# Nanobody variants against the mitomycin resistance protein

Our target is the bacterial mitomycin resistance protein: MRRLRDLRSVGPATVRDLARLGIHDVDALARHEATALYERLGQLDGAPHDPCVLDVLRCAVAQAQDPALPAVQRDWFWWSRLRKSGKP

Our starting nanobody, numbered sequentially along the chain, is: QWQLVESGGGLVQAGGSLRLSCTASGRALRIYNIGWYRQTAGNEREWVAFIFSSGFLAYADSVKGRFTISRDNAKNTVYLQMNSLKPEDTAVYYCARGEKIAGTRRYRFYWGQGTPVTVSS

This is the structural model for those sequences.
Amino acid sequence: MRRLRDLRSVGPATVRDLARLGIHDVDALARHEATALYERLGQLDGAPHDPCVLDVLRCAVAQAQDPALPAVQRDWFWWSRLRKSGKP
Amino acid sequence: QWQLVESGGGLVQAGGSLRLSCTASGRALRIYNIGWYRQTAGNEREWVAFIFSSGFLAYADSVKGRFTISRDNAKNTVYLQMNSLKPEDTAVYYCARGEKIAGTRRYRFYWGQGTPVTVSS
């Protein structure tokens, strides 16, 4: 069973953020939408976070939903480049 | 000491539009993260829309598709264009600039005085 800490690009800060959102394991994470998590985290903290937090969350959710996710997509920089290119 | 000044609030009918302005003297807003917040009676202040110095835009789910934040650097002004207004949007709207707290992912905010918006049904 994969732990949240086993996901690439997911460090201790991200695990703490997910715990504050009530998300404690990979199966739970897979049922959430990354943009919604980002927005909820901003509500908890009183401001939206730097967009790299969204990139990390998109990366994490994708890995949770697909254990065979290509290695390049397990790096949050791939999601950062996608966002900066104007692509969803 | 520099201050944010909000303007453009008022009374508007549901379905209408209003544009709020946030200006500053003495400092360029383009280098800061600037946000709009709102507060209704008896409730906590909530963020509405945010423009990062990088140009990245973030919106609360309740206003997506209806509100647009933008920046005019020549006028040193951040705008909140509010369309398709609903009675639930009635609040005092505040402009805020964020200053990152060193060593954290959190921001310290500096607030304007607020501009009231009333949306009648």
């Amino acid at each position: 069973m994969r732990r949240l800490r086993d996901l690439r690009s997911v460090g201790p800060a991200t695990v703490r953020d997910l715990a504050r959102l009530g998300i404690h394991d990979v199966d739970a994470l897979a049922r959430h939408e990354a943009t919604a998590l980002y927005e909820r985290l901003g509500q908890l903290d009183g401001a939206p976070h730097d967009p790299c937090v969204l990139d990390v969350l998109r990366c994490a959710v994708a890995q949770a939903q697909d254990p065979a996710l290509p290695a390049v997509q397990r790096d949050w920089f791939w999601w950062s480049r996608l966002r900066k290119s104007g692509k969803p | 000491q520099w201050q944010l000044v909000e303007s453009g609030g008022g009374l508007v009918q549901a379905g209408g539009s209003l544009r709020l302005s946030c200006t500053a003297s003495g400092r360029a807003l383009r280098i800061y993260n600037i946000g709009w917040y709102r507060q209704t009676a008896g409730n906590e202040r909530e963020w509405v829309a945010f423009i990062f110095s990088s140009g990245f835009l973030a919106y609360a789910d309740s206003v997506k598709g209806r509100f647009t934040i933008s920046r005019d650097n020549a006028k040193n002004t951040v705008y909140l264009q509010m369309n398709s207004l609903k009675p639930e949007d009635t609040a005092v709207y505040y402009c805020a600039r964020g200053e990152k707290i060193a060593g954290t992912r959190r921001y310290r905010f500096y607030w304007g005085q607020g501009t009231p918006v009333t949306v009648s049904s």

The structures here are all computed, so every effect on binding is a prediction, not a measurement.

## The CDR3 loop and its neighbors

We begin with two swaps in the binder's CDR3, glycine 98 to valine and arginine 106 to lysine. This candidate outperforms the starting design in silico by a wide margin. Val98 just grazes target Ala47, where glycine had no lasting contact, and position 106 has no regular partner before or after.

Elsewhere, binder Trp47 now rests against target Glu39, binder Asp61 makes a backbone hydrogen bond to that glutamate, and binder Tyr107 meets target Asp45. Perhaps replacing a flexible glycine steadies the loop, but this pair alone cannot tell us which swap matters. Both go into our baseline, the best design so far.

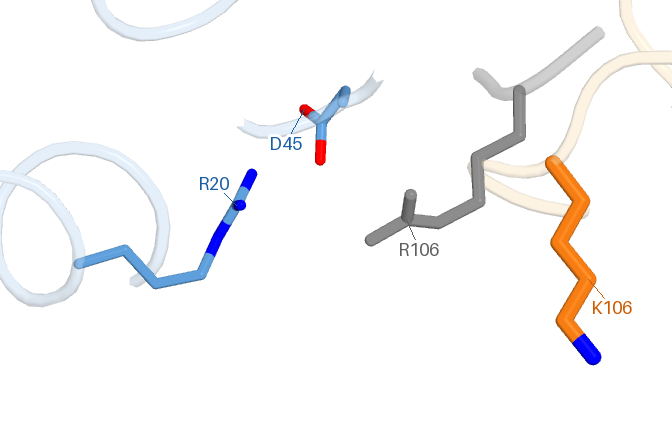
Binder arginine 106 to lysine, with the old side chain in gray, the new one in orange, and target Arg20 and Asp45 in blue. Each close-up shows one of several predicted models, with close polar atoms joined by dashes; the text counts only contacts that most of the models share.

Next door, we change arginine 105 to tyrosine, and the candidate comes out about level with the baseline. The arginine forms a salt bridge with target Asp17 but also sits near the positive charge of target Arg20. Tyrosine hydrogen-bonds to Asp17 and lies against Arg20, while binder Tyr107 loses its hydrogen bond to target His49. It looks like an even trade, with attraction and repulsion removed together. We keep Arg105.

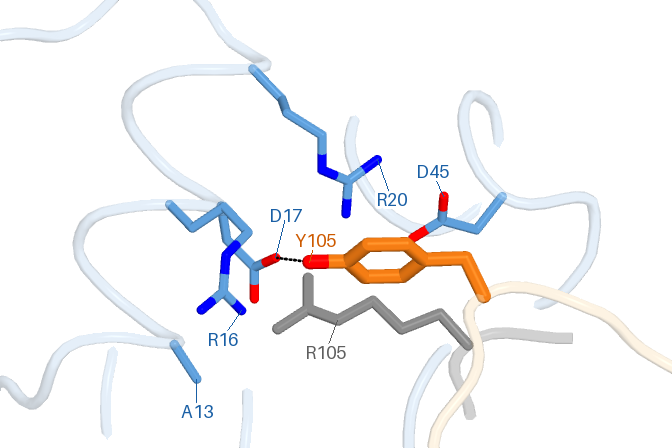
Binder arginine 105 to tyrosine, with target Ala13, Arg16, Asp17, Arg20 and Asp45.

Over in CDR2, take phenylalanine 52 to glycine. In silico, this underperforms the baseline severely. The ring covers target Pro48, His49, Asp50 and Pro51, and glycine holds on to none of them. Binder Phe56 and Tyr107 pick up contacts along that stretch, but binder Trp47 loses its packing on target Glu39 and its hydrogen bonds to Gly42 and Gln43. The neighbors apparently cannot replace that broad surface, so Phe52 stays.

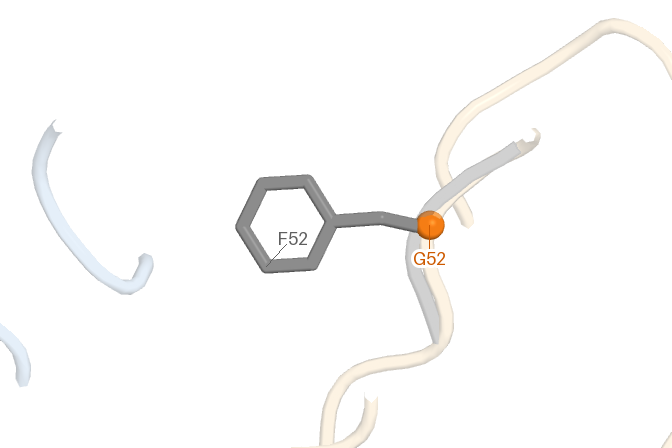
Binder phenylalanine 52 to glycine, with the old binder laid onto the new pose.

Back in CDR3, we swap tyrosine 107 to phenylalanine, and the result outperforms the baseline in silico. Tyrosine lies against target Asp45 and Ala47 and hydrogen-bonds to His49. Phenylalanine, lacking the hydroxyl, packs against all three. Why might giving up a hydrogen bond help? A hydroxyl must shed water to enter an interface, and this bond may not repay that cost. Phe107 joins the baseline.

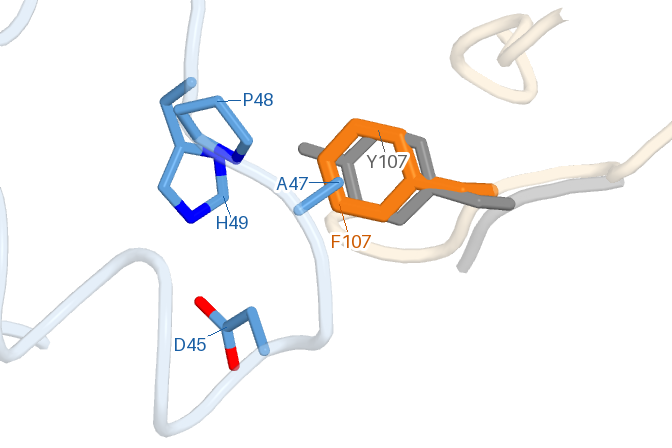
Binder tyrosine 107 to phenylalanine, with target Asp45, Ala47, Pro48 and His49.

In CDR1, isoleucine 31 to aspartate makes little difference to the prediction. Neither side chain keeps up any contact with the target, which is presumably why trading a hydrophobic group for a charge matters so little. The baseline retains Ile31.

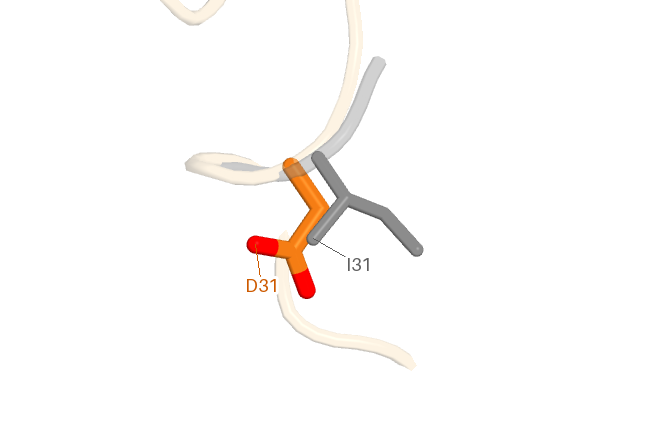
A close-up of binder isoleucine 31 to aspartate.

## CDR2 and the target surface around Tyr38 and Pro48

Now consider alanine 58 to lysine, in CDR2. This candidate underperforms the baseline in silico. Alanine touches only target Pro48, whereas lysine also reaches Tyr38 and forms a salt bridge with Glu39. That sounds attractive, but the binder's framework residue Trp47 loses its packing on target Gly42 and its hydrogen bonds to Gly42 and Gln43. The long side chain may win its contacts at the expense of the surrounding fit. We stay with alanine.

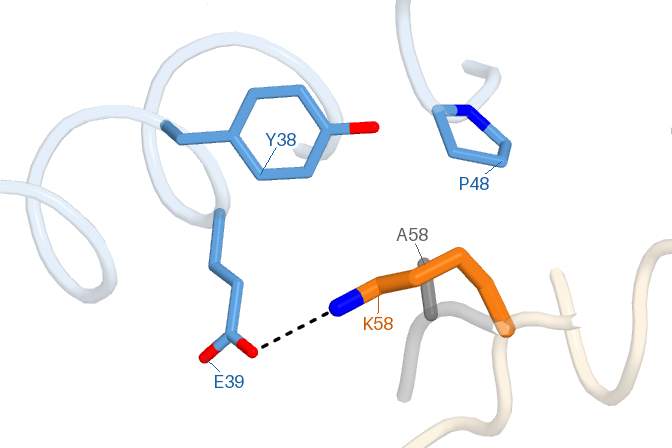
Binder alanine 58 to lysine, with target Tyr38, Glu39 and Pro48.

The next candidate pairs phenylalanine 56 to leucine in CDR2 with valine 98 to isoleucine in CDR3, and it underperforms in silico. Binder Phe56 spans target Tyr38, Pro51, Leu54 and Arg83, of which leucine keeps only Pro51. Ile98 brushes target Ala47 much as valine does, and binder Trp47 again loses contacts with target Gly42 and Gln43. The missing ring is a plausible cause, though we cannot divide the blame. Neither swap is kept.

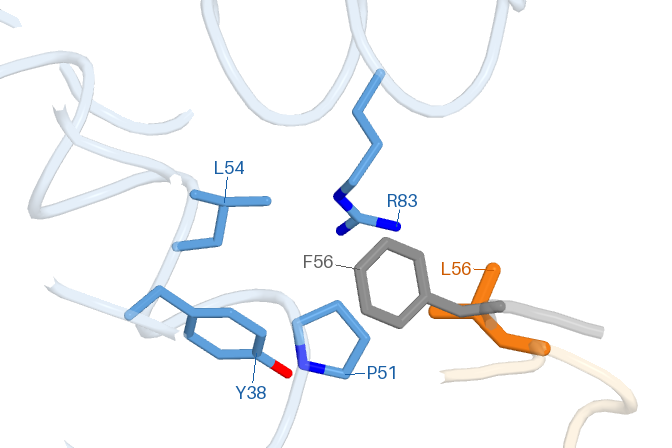
Binder phenylalanine 56 to leucine, with target Tyr38, Pro51, Leu54 and Arg83.

Here is another pair, phenylalanine 50 to methionine in CDR2 and arginine 105 to glutamine in CDR3. Together they underperform the baseline in silico. Binder Phe50 sits on target Ala47 and Pro48, while methionine reaches only the proline. Gln105 escapes the repulsion from target Arg20, but gives up the Asp17 salt bridge and the packing on His49, merely skimming Asp45 and His49. Binder Trp47 also slips away from target Gly42 and Ala47. Either swap could be responsible, and we leave both behind.

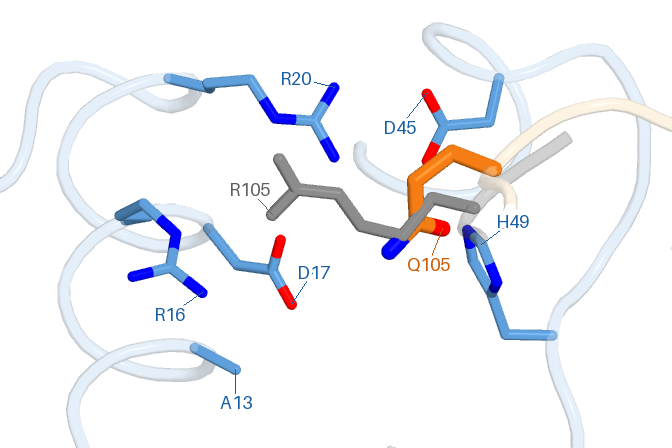
Binder arginine 105 to glutamine, with target residues including Asp17, Arg20, Asp45 and His49.

## The target loop at Gly46, Ala47 and Pro48

What about valine 98 to isoleucine by itself? In silico, it underperforms the baseline. Both side chains make only glancing contact with target Ala47, so the contacts do not explain the result. We do learn that Leu56 need not account for the whole loss in the earlier pair. Val98 remains.

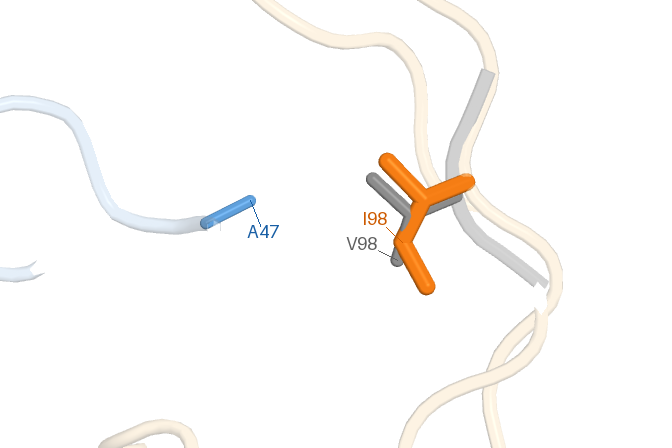
Binder valine 98 to isoleucine, with target Ala47.

Farther along CDR3, we change phenylalanine 109 to histidine. This one outperforms the baseline in silico. The phenylalanine hardly reaches target Gly46, but histidine settles against it and hydrogen-bonds to its backbone. Glycine has no side chain to shield its polar backbone, so a ring that can form hydrogen bonds plausibly suits this spot better than a purely hydrophobic one. We carry His109 forward.

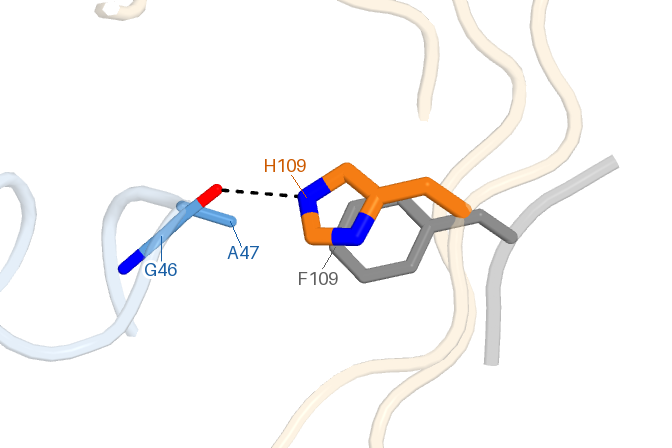
Binder phenylalanine 109 to histidine, with target Gly46 and Ala47.

Now we take phenylalanine 50 to methionine alone, and it underperforms the updated baseline in silico. Once more, contact with target Pro48 survives while contact with Ala47 disappears. A salt bridge appears between binder Lys64 and target Glu39, evidently without making up the difference. Methionine is hydrophobic, but its flexible chain may support this loop less well than a flat ring. Phe50 stays.

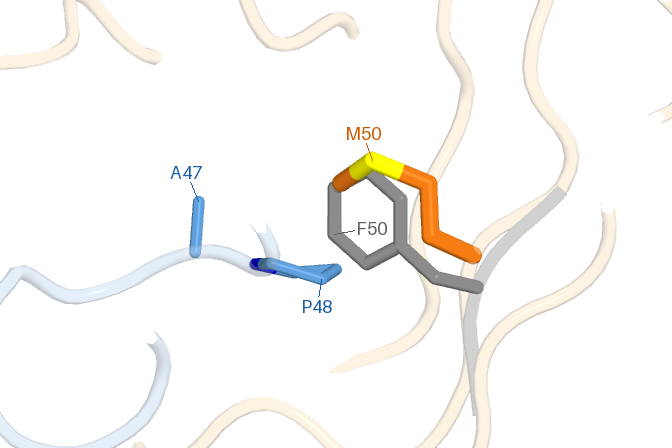
Binder phenylalanine 50 to methionine, with target Ala47 and Pro48.

At the same position, try phenylalanine 50 to isoleucine. The candidate underperforms in silico by a large margin. Isoleucine still touches both target Ala47 and Pro48, so we have to look at its neighbors. Binder Phe52 loses target Pro51, and binder Phe56 loses target Tyr38. This suggests that the shape at position 50 affects how the rest of CDR2 meets the target. The baseline is unchanged.

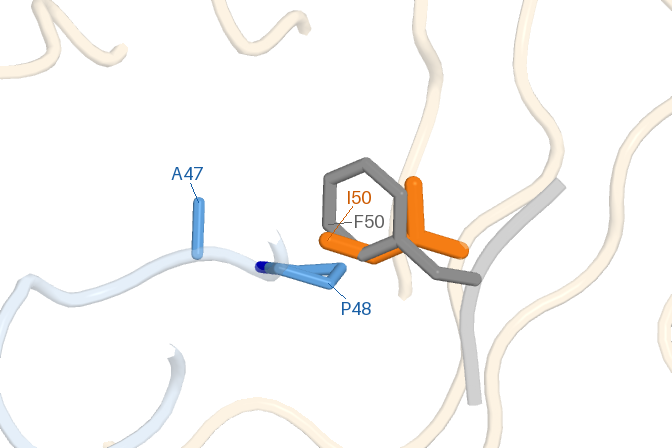
Binder phenylalanine 50 to isoleucine, with target Ala47 and Pro48.

## Across the CDR2 face and into CDR3

Within CDR2, we combine phenylalanine 56 to leucine with alanine 58 to tyrosine. The combination underperforms the baseline in silico. Leu56 keeps target Pro51 but lets go of Tyr38 and Arg83. Tyr58 retains alanine's contact with target Pro48 and adds Tyr38, and binder Asp61 gains packing on target Glu39. Meanwhile, binder Phe52 loses target His49, Asp50 and Pro51. A ring at 58 does not seem to substitute for one at 56, and we adopt neither swap.

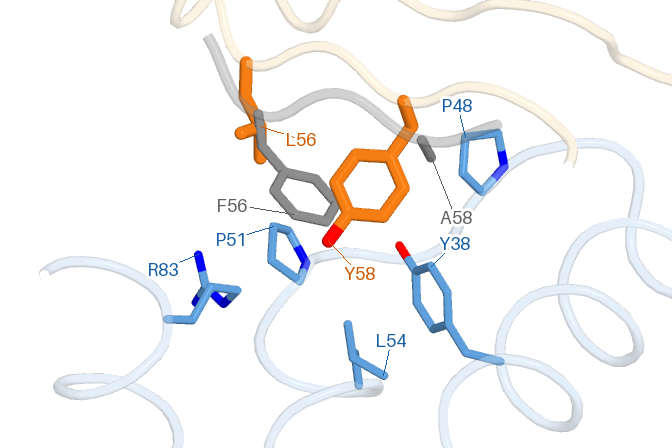
Binder alanine 58 to tyrosine and phenylalanine 56 to leucine, with target Tyr38, Pro48, Pro51, Leu54 and Arg83.

Next come phenylalanine 52 to serine and phenylalanine 56 to aspartate, which together underperform the baseline heavily in silico. The two rings cover the target from Pro48 through Pro51, plus Tyr38 and Arg83, and neither replacement finds a stable partner. Binder Tyr37 and Asp61 gain some packing, but binder Trp47 loses its hold on target Glu39 and Gly42. Aromatic faces stack well against prolines, and these polar groups are probably too short and too well hydrated to do that job. We keep both rings.

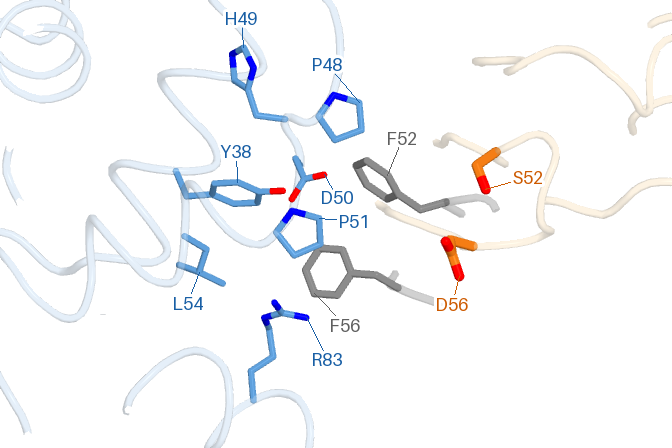
Binder phenylalanine 52 to serine and phenylalanine 56 to aspartate, with target residues including Tyr38, Pro48, Pro51 and Arg83.

Suppose we swap alanine 58 to valine in CDR2 and lysine 100 to proline in CDR3. This candidate roughly matches the baseline in silico. Valine keeps target Pro48 and adds Tyr38, while position 100 has no persistent target contact in either form. A modest increase in size at 58 seems tolerable, although the two effects could be cancelling. Neither swap goes forward.

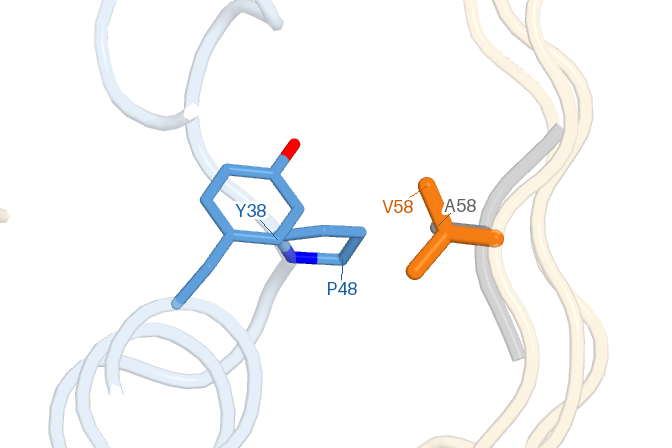
Binder alanine 58 to valine, with target Tyr38 and Pro48.

We turn to phenylalanine 50 to threonine, which greatly underperforms the baseline in silico. Threonine holds target Pro48 but loses Ala47. Binder Trp47 parts from target Glu39 and Gly42, even as binder Lys64 gains a salt bridge to Glu39. Notice that threonine and isoleucine both branch next to the backbone, and both fare worse than unbranched methionine. That branching may add to the cost of losing the ring. Phe50 is retained.

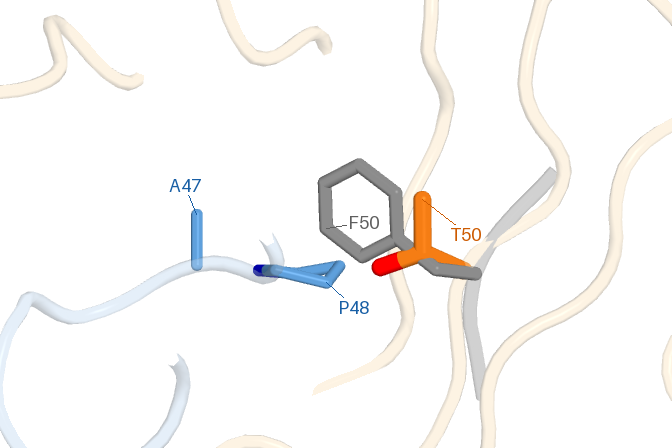
Binder phenylalanine 50 to threonine, with target Ala47 and Pro48.

In CDR3, lysine 106 to arginine restores the starting residue, and the candidate performs on a par with the baseline in silico. Neither side chain engages the target consistently. That points to Val98 as the likelier source of our first gain, although the binder has changed since then. Lys106 stays in place.

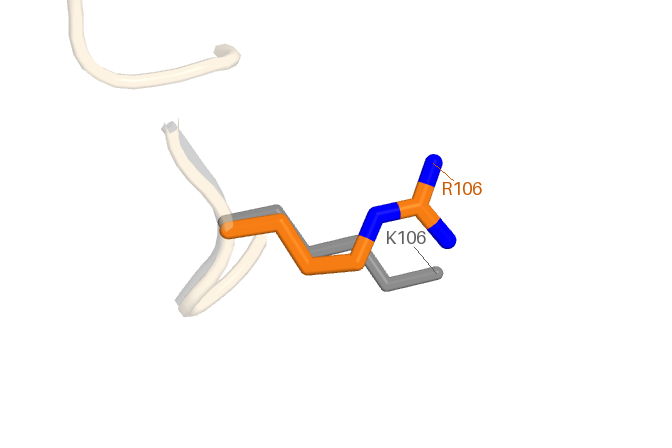
A close-up of binder lysine 106 to arginine.

## The whole interface

Our best design overall is: QWQLVESGGGLVQAGGSLRLSCTASGRALRIYNIGWYRQTAGNEREWVAFIFSSGFLAYADSVKGRFTISRDNAKNTVYLQMNSLKPEDTAVYYCARVEKIAGTRKFRHYWGQGTPVTVSS

It carries glycine 98 to valine, arginine 106 to lysine, tyrosine 107 to phenylalanine and phenylalanine 109 to histidine, all in CDR3. It far outperforms the starting nanobody in silico, and its interface is predicted with confidence.

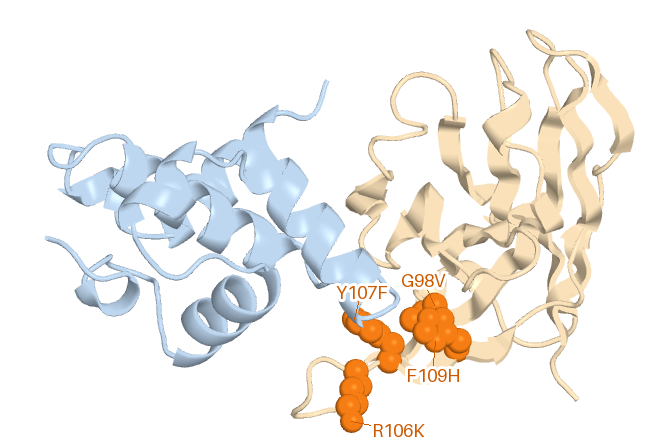
The final complex, with the target in pale blue, the binder in pale orange, and side chains that differ from the start as orange spheres.

So what does this target want? The predictions favor an aromatic surface around its loop from Gly46 to Asp50 and the flanking helices. On the binder, that means Phe50 against target Ala47 and Pro48, Phe52 along Pro48 to Pro51, and Phe56 across Tyr38, Pro51 and Arg83. The binder's framework contributes too: Tyr37 hydrogen-bonds to the backbone of target Gly46, and Trp47 both packs against and hydrogen-bonds to target Gly42 and Gln43.

In CDR3, the predictions favor valine at 98, phenylalanine over tyrosine at 107, and a histidine at 109 that can hydrogen-bond to the target backbone. Position 105 accepts arginine or tyrosine, both of which engage target Asp17, while binder positions 31 and 106 seem indifferent to the swaps we have seen.

The same predictions argue against replacing the CDR2 rings with small, polar or aliphatic side chains, enlarging Val98 to isoleucine, or putting a long lysine at 58, where alanine is enough. And they caution against adding a contact, even a salt bridge, when it comes at the cost of the grip that binder Trp47 or Phe52 already has.